# Refining a Minibinder Against Ribosome-Recycling Factor

The binder covered an acidic, largely helical surface of ribosome-recycling factor. Aspartates and glutamates surrounded a methionine on the N-terminal helix, and a helix from near the C-terminus lay alongside.

Target sequence: MTSDEILMDAEERMDKAVSVLQNNLSGIRTGRANPGLVDSIKVEVYGSLTPLKQLASIGTPEPQQILIRPYDATTIKDIEKAIVAGDLGLNPQNDGRVIRLNVPPLSGEVRKKMVSRIKELAEEAKVSIRNIRRDANKAAETAEKDKEMTEDDRDKTKDQVQELTKKAETNVNESAKAREAEVMED

Starting binder, 94 residues: SDEARERDRQRLRQLEKQIRDLESQFLAIYFRAKISGKPSEAQQAAMRRLADQAFAVLQEYKQAIQDSPVSTDDFRKIFARQLKFLERLRRKAR

Structure prediction before any mutation:
């Protein structure tokens, strides 16, 4: 592998790890409404399971309200049924045109559990990022051993991998810190 | 002739080097921008130009393979690998 290939592969894998973290964090309940709270919902319509976000516009018009506007009005009862079956503790209010979900405040005990979960997810992402760094450093060492790059190129590549690692870990820490603040705000 | 075949091989290797040099220039800009935040408009424009130039050289490489009696599976494999890599680069310039 060339230095350019090693760096591009590492960067893409690290970006994916951060994206996976951000996706997992969006599902953590904060006591504030956000569309990520219902991202896991799949609705049985048209003979198949379809993600809710493909069937409806999802908004947060108020801090503790999720508003769901079906693109096809005939699906609203199926959407409501899927939300109830999802067991998220969010009771839908269906007026025939839209569904409103009230997001209750978190207790202190639940907040501690959510913060602990956020920290766990962040640590898992950092472990993944460090494994990617290890793989990239090993690829650079192998390429130098095989005379596909010089010792200077190997060392430069490893320095660049370290810079990518620092950036990715900063992104992880910032995402986790922002989510922790959201959980603790209420 | 043997001389003609060797000139063809040298031509193909020269085009490969041109593509690699353009890719390296692209990635130098890309990684500098990524570490500092997001690319400026000038950096994005430079990356797009470098990607377009690399694709143009790749098309010349493809034509040289088709026009040459030295065309082997090795050169066709190199083309496929370079095409895949340049498609990845072009996506980063958007």
């Amino acid at each position: 592998m060339t230095s350019d290939e090693i760096l591009m592969d590492a960067e893409e894998r690290m970006d994916k790890a951060v994206s996976v973290l951000q996706n997992n964090l969006s599902g953590i309940r904060t006591g504030r409404a956000n569309p990520g709270l219902v991202d896991s919902i799949k609705v049985e319509v048209y003979g198949s399971l379809t993600p809710l976000k493909q069937l409806a516009s999802i908004g947060t018009p108020e801090p503790q309200q999720i508003l769901i506007r079906p693109y096809d009005a005939t699906t609203i009862k199926d959407i409501e049924k899927a939300i109830v079956a999802g067991d998220l503790g969010l009771n839908p209010q269906n007026d025939g045109r839209v569904i409103r979900l009230n997001v209750p405040p978190l207790s202190g005990e639940v907040r501690k559990k959510m913060v602990s979960r956020i920290k766990e997810l962040a640590e898992e992402a950092k472990v993944s990022i460090r494994n990617i760094r290890r793989d990239a450093n090993k690829a650079a060492e192998t390429a130098e051993k095989d005379k596909e790059m010089t010792e200077d190129d190997r060392d430069k590549t490893k320095d660049q991998v370290q810079e990518l690692t620092k950036k990715a870990e900063t992104n992880v820490n910032e995402s986790a810190k922002a989510r922790e603040a959201e959980v603790m705000e209420d | 002739s043997d001389e003609a075949r060797e000139r063809d091989r040298q031509r193909l290797r020269q085009l490969e080097k041109q593509i690699r040099d353009l890719e390296s220039q692209f990635l130098a800009i890309y990684f500098r921008a990524k570490i500092s935040g997001k690319p400026s408009e000038a950096q994005q424009a430079a990356m797009r130009r470098l990607a377009d130039q690399a694709f143009a050289v790749l098309q010349e490489y493809k034509q040289a393979i088709q026009d040459s009696p030295v065309s082997t599976d090795d050169f066709r494999k190199i083309f496929a690998r370079q095409l895949k890599f340049l498609e990845r680069l072009r996506r980063k310039a958007r």

All structures and effects on binding were computed, not measured.

The binder's first helix presented Ser24, Leu27, Tyr30, Phe31, Lys34 and Ile35 to this surface, and its third presented Arg81, Phe85, Arg88, Leu89 and Lys92. Each variant was made from the best design so far, called the parent, and compared with it.

## 1. Glu23Val, Arg32Glu, Ile35Glu

Together, these first-helix substitutions were predicted to destabilize binding. Val23 rested against target Asp4, which Glu23 had only grazed, while position 32 made no lasting contact in either form. Position 35 exchanged packing on target Glu163 for a salt bridge to target Lys167. Binder Phe31 and Phe85 also lost contact with target Leu164 and Asp4, respectively, so the new bridge may not have repaid the lost packing. The parent was kept.

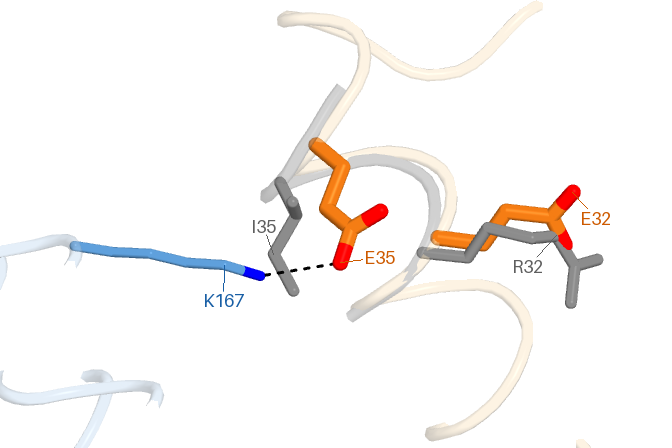
Ile35Glu and Arg32Glu with target Lys167, the parent overlaid on the new pose; old side chains are gray, new ones orange and target residues blue. These views use one predicted model apiece and draw its polar contacts as dashes; the text counts only contacts that most of the models share.

## 2. Lys34Phe, Ile35Ala, Arg88Ile

This variant was expected to bind far worse, and was discarded. It could not be placed reliably on the target. In the parent, Lys34 formed salt bridges with target Glu11 and Asp15, and Arg88 with target Asp9 and Glu12. Removing both positive charges while shortening Ile35 probably spoiled the match to the acidic surface.

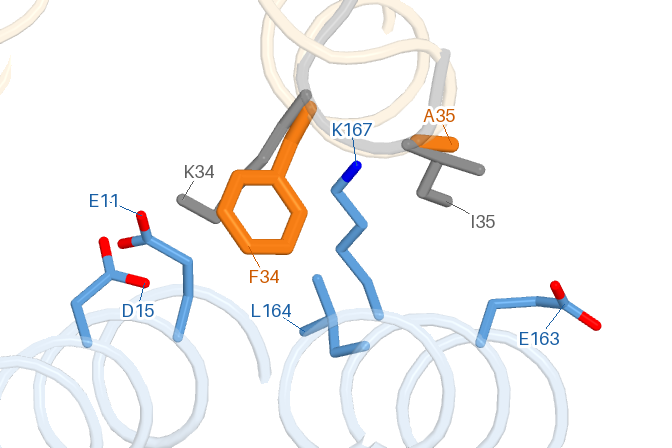
Lys34Phe and Ile35Ala laid onto the parent's pose, with target Glu11, Asp15, Glu163, Leu164 and Lys167.

## 3. Phe31Ser, Phe85Met

Applied to the parent, this pair was predicted to be highly detrimental and was not retained. Binder Phe31 had lain against target Leu7, Glu11 and Leu164, and binder Phe85 against target Asp4, Glu5 and Met8. No trustworthy complex emerged, perhaps because a small serine and a flexible methionine could not replace those broad aromatic faces.

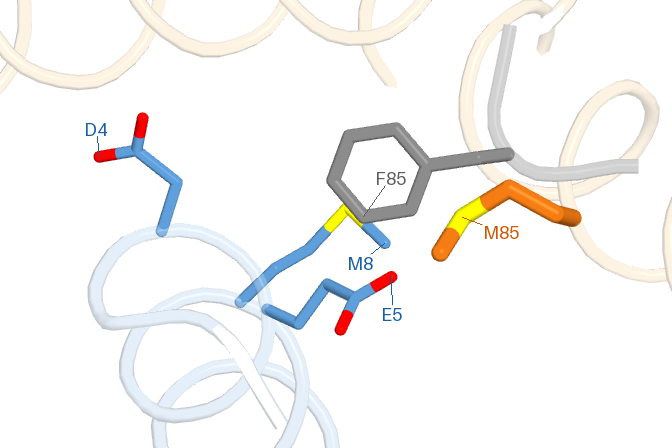
Phe85Met with target Asp4, Glu5 and Met8.

## 4. Lys34Phe, Leu89Glu

These substitutions sharply lowered predicted affinity, so the parent stood. The binding geometry became uncertain. Phenylalanine could not form the salt bridges of binder Lys34, and glutamate put a negative charge where binder Leu89 had touched the nonpolar side chain of target Met8. Either could have been responsible.

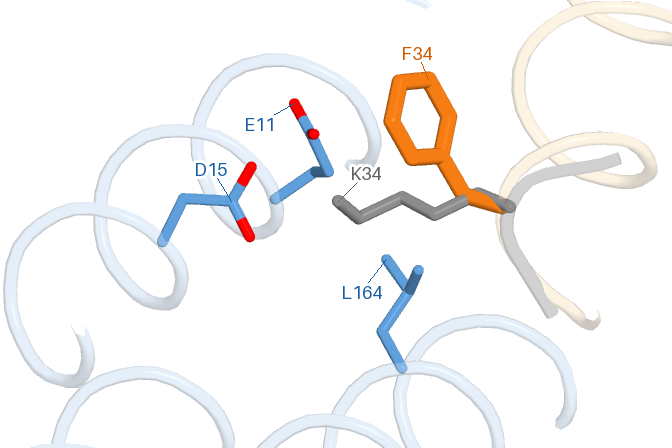
Lys34Phe laid onto the parent's pose, with target Glu11, Asp15 and Leu164.

## 5. Glu23Val, Leu50Asn

The computed outcome was essentially no change, and neither substitution was carried forward. Binder Val23 again leaned on target Asp4, while position 50, in the second helix, had no stable partner before or after. This suggested that Glu23Val had not been the main liability in variant 1.

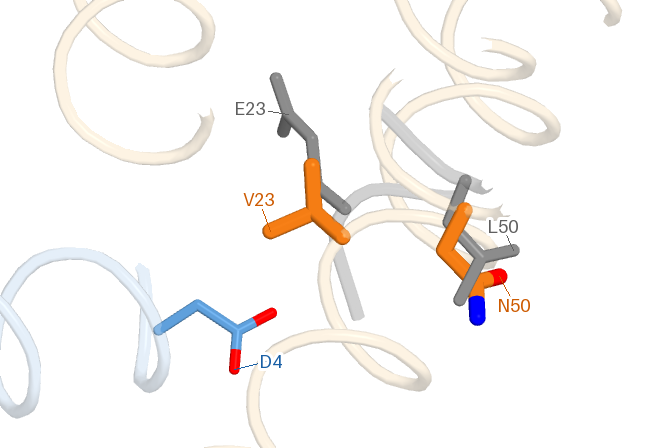
Glu23Val and Leu50Asn with target Asp4.

## 6. Ser24Asp, Leu27Arg

With this pair applied, predicted binding fell steeply, and the variant was dropped. Binder Ser24 had hydrogen-bonded to target Asp4, with binder Leu27 packed against the same residue. The new aspartate may have repelled Asp4, and arginine may have fitted poorly despite its favorable charge, but there was no dependable pose to examine.

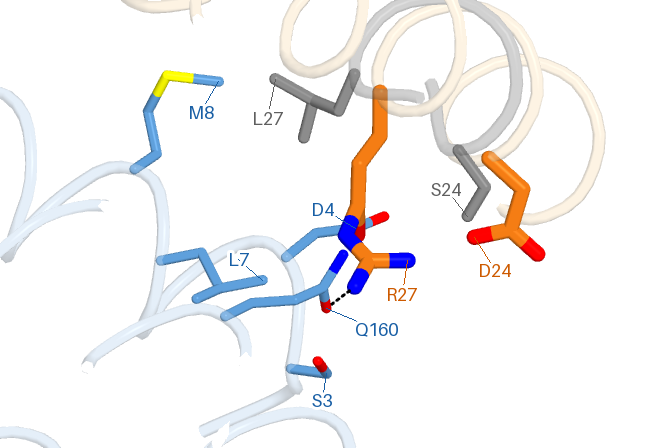
Leu27Arg and Ser24Asp with target Ser3, Asp4, Leu7, Met8 and Gln160.

## 7. Tyr30Gln, Arg81Glu, Lys92Val

The modelled verdict was strong destabilization of binding, leaving the parent in place. No convincing arrangement was found. Binder Tyr30 had hydrogen-bonded to target Glu11, binder Arg81 had paired with target Glu5, and binder Lys92 with target Glu11 and Glu12. Reversing one charge and deleting another plausibly weakened attraction to the acidic helix.

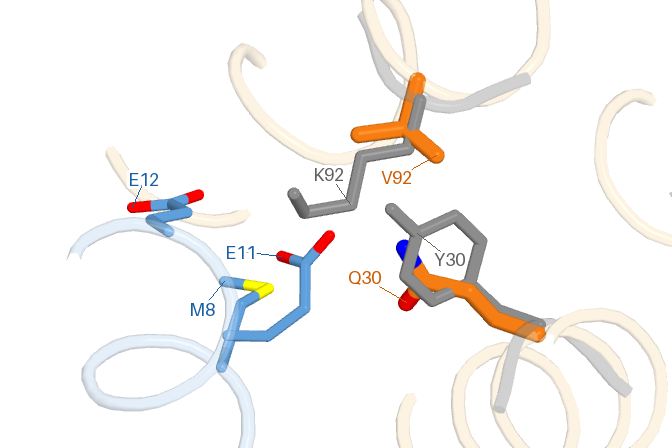
Lys92Val and Tyr30Gln laid onto the parent's pose, with target Met8, Glu11 and Glu12.

## 8. Leu27Tyr, Phe31Tyr, Arg81Pro

In short, the prediction was far worse binding, and the variant was set aside. Its placement was unresolved. The tyrosines may have crowded the sites beside target Asp4 and Leu164. Proline could not preserve the salt bridge to target Glu5 and may have distorted the binder's third helix.

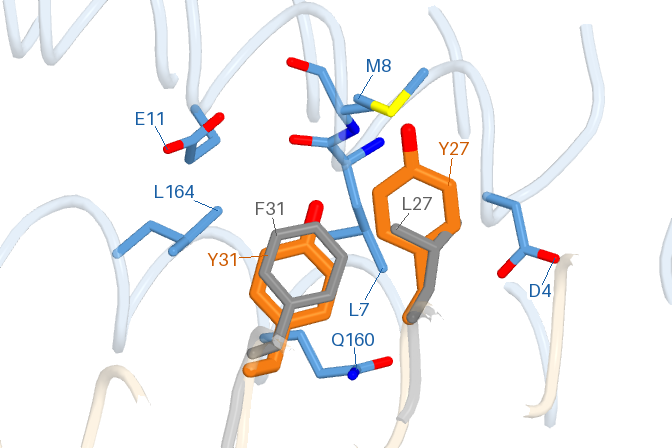
Phe31Tyr and Leu27Tyr laid onto the parent's pose, with target Asp4, Leu7, Met8, Glu11, Gln160 and Leu164.

## 9. Leu27Ala, Arg88Lys

This combination was predicted to be detrimental and was not adopted. Binder Ala27 still touched target Asp4. Binder Lys88 kept the bridges to target Asp9 and Glu12, but packed against Glu12 instead of Met8.

Elsewhere, binder Phe26 and Tyr30 gained contact with target Met8. However, binder Ser24 lost its hydrogen bond, Phe31 and Ile35 parted from target Leu164 and Glu163, and binder Glu23 approached the like-charged target Glu5. The smaller side chains may have let the binder settle less favorably.

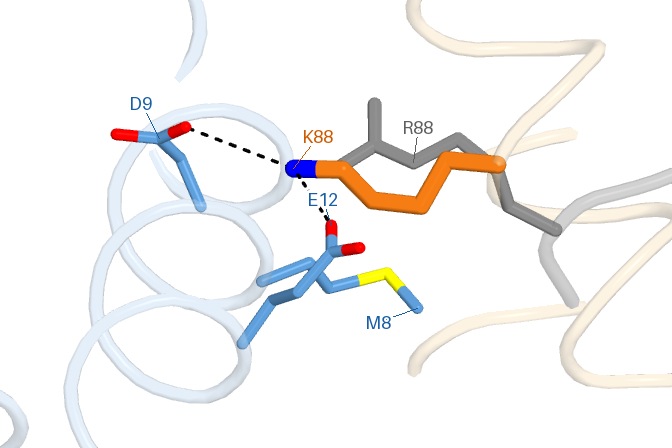
Arg88Lys with target Met8, Asp9 and Glu12.

## 10. Phe85Leu, Arg88Ser

These third-helix substitutions greatly reduced computed affinity, and the parent remained. The model gave no credible docking. Leucine offered less surface than phenylalanine to target Asp4, Glu5 and Met8, and serine could not form salt bridges with target Asp9 and Glu12. Packing and charge pairing probably suffered together.

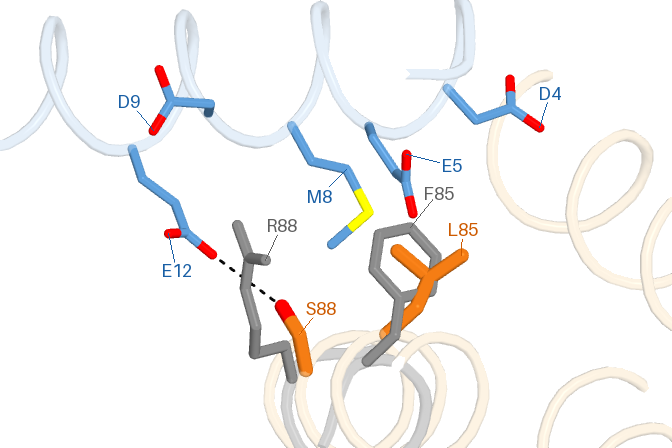
Arg88Ser and Phe85Leu with target Asp4, Glu5, Met8, Asp9 and Glu12.

## 11. Glu23Ala, Tyr30Glu, Phe85Ile

The predicted result was a large loss of target engagement, so the variant was rejected. Its contacts could not be assigned with confidence. Binder Glu23 had scarcely reached the target, so the likelier causes were a carboxylate replacing Tyr30 beside target Glu11, and removal of the Phe85 ring from target Met8 and its neighbors.

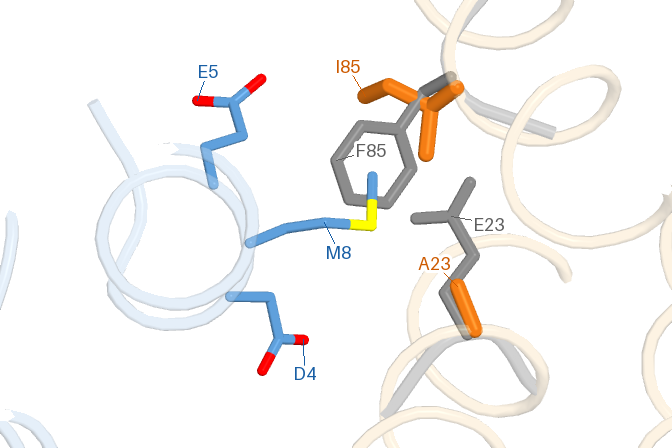
Phe85Ile and Glu23Ala laid onto the parent's pose, with target Asp4, Glu5 and Met8.

## 12. Ser24His, Pro39Lys

With these substitutions, predicted binding went up, and the variant became the parent. Binder His24 preserved serine's hydrogen bond to target Asp4, while loop position 39 had no persistent contact as either residue. Histidine's larger surface or lysine's long-range attraction to the acidic target might have helped, but the contacts did not explain the gain.

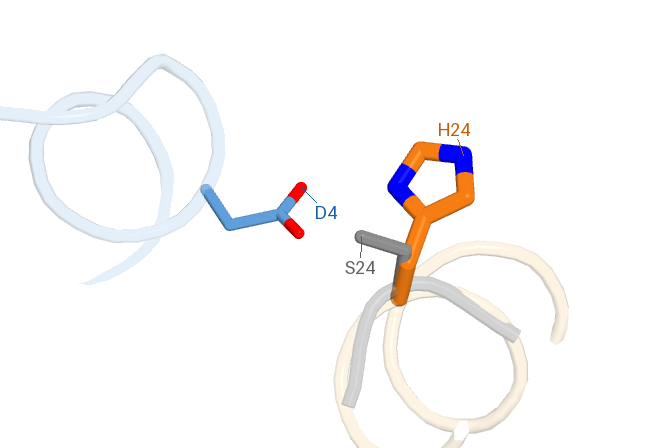
Ser24His with target Asp4.

## 13. Ala46Thr, Gln82Leu

This pair was computed to be roughly neutral and was not kept. Neither position 46, in the second helix, nor position 82, in the third, engaged the target consistently before or after. A salt bridge appeared between binder Arg20 and target Glu5 without evident benefit.

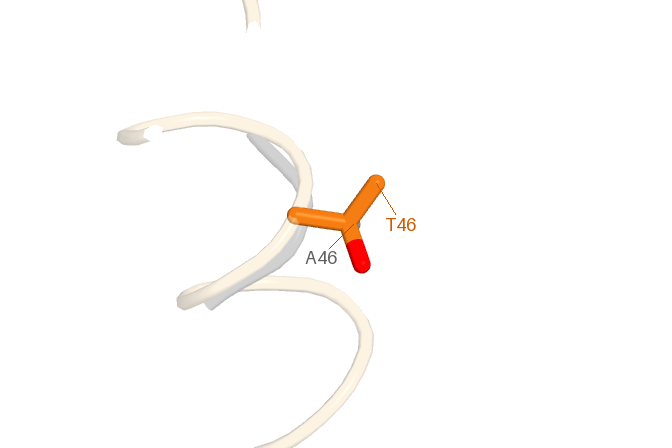
Ala46Thr, with no target residue close enough to draw.

## 14. Arg7Ala, Leu27Val, Gln59Ala

Better binding was predicted, and this variant became the parent, retaining His24 and Lys39. Binder positions 7 and 59, in the first and second helices, lacked stable target contacts in both designs. Val27 kept leucine's contact with target Asp4 and also reached target Met8.

Binder Tyr30 gained packing on that methionine as Arg88 lost it, and binder Phe31 moved from target Leu7 and Glu11 onto Gln160 and Glu163. The compact, branched valine may have reseated the first helix, although its contribution was not isolated.

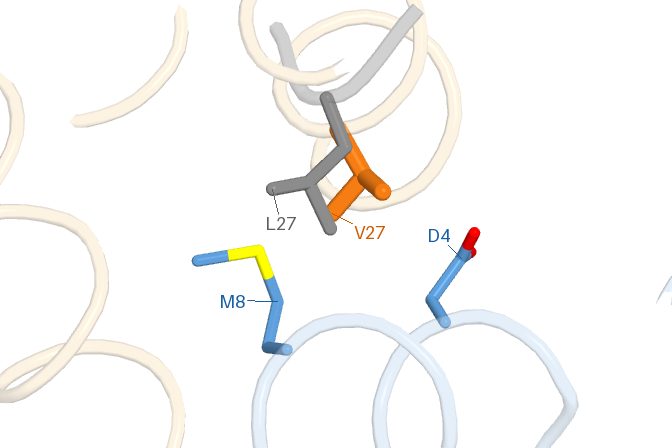
Leu27Val with target Asp4 and Met8.

## 15. Phe31His, Lys92Tyr

Applied to the new parent, this pair was predicted to be severely detrimental and was discarded. Binder His31 only brushed target Glu11, whereas phenylalanine had covered target Gln160, Glu163 and Leu164. Binder Tyr92 still touched target Met8 but lacked lysine's bridge to Glu11 and packing on Glu12. Binder Val27 also lost target Met8, and binder Ile35 lost target Glu163 and Leu164. A more polar ring and a missing charge apparently loosened much of the interface.

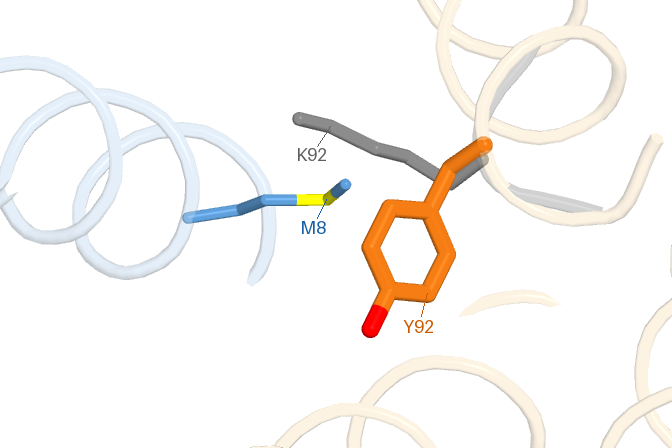
Lys92Tyr with target Met8, the parent overlaid on the new pose.

## What the target favored

Variant 14 was the best design, with a confidently modelled interface and far better predicted binding than the start. It carried Arg7Ala, Ser24His, Leu27Val, Pro39Lys and Gln59Ala.

Final binder: SDEAREADRQRLRQLEKQIRDLEHQFVAIYFRAKISGKKSEAQQAAMRRLADQAFAVLAEYKQAIQDSPVSTDDFRKIFARQLKFLERLRRKAR

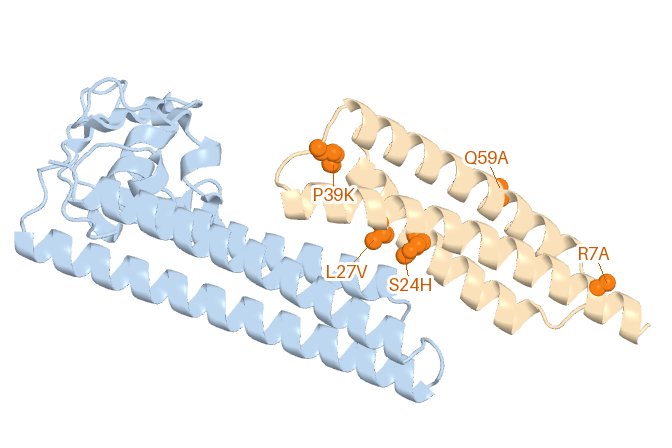
The final complex, with the target pale blue, the binder pale orange and side chains that differ from the start as orange spheres.

The predictions favored a nonpolar center with a positive rim. Binder Val27, Tyr30, Phe85 and Leu89 surrounded target Met8, while binder Phe31 and Ile35 covered target Glu163 and Leu164. The binder's basic Lys34, Arg81, Arg88 and Lys92 paired with the target's acidic stretch of Glu5, Glu11, Glu12 and Asp15. Binder His24 and Tyr30 supplied hydrogen bonds to target Asp4 and Glu11.

Because substitutions always came in groups, preferences at single positions remained inferences. The predictions favored a hydrogen-bond donor at binder position 24, a compact branched side chain at 27, aromatic rings at 30, 31 and 85, and aliphatic residues at 35 and 89. They disfavored removing the rim's positive charges, replacing either interface phenylalanine, and introducing acidic side chains against this already acidic surface.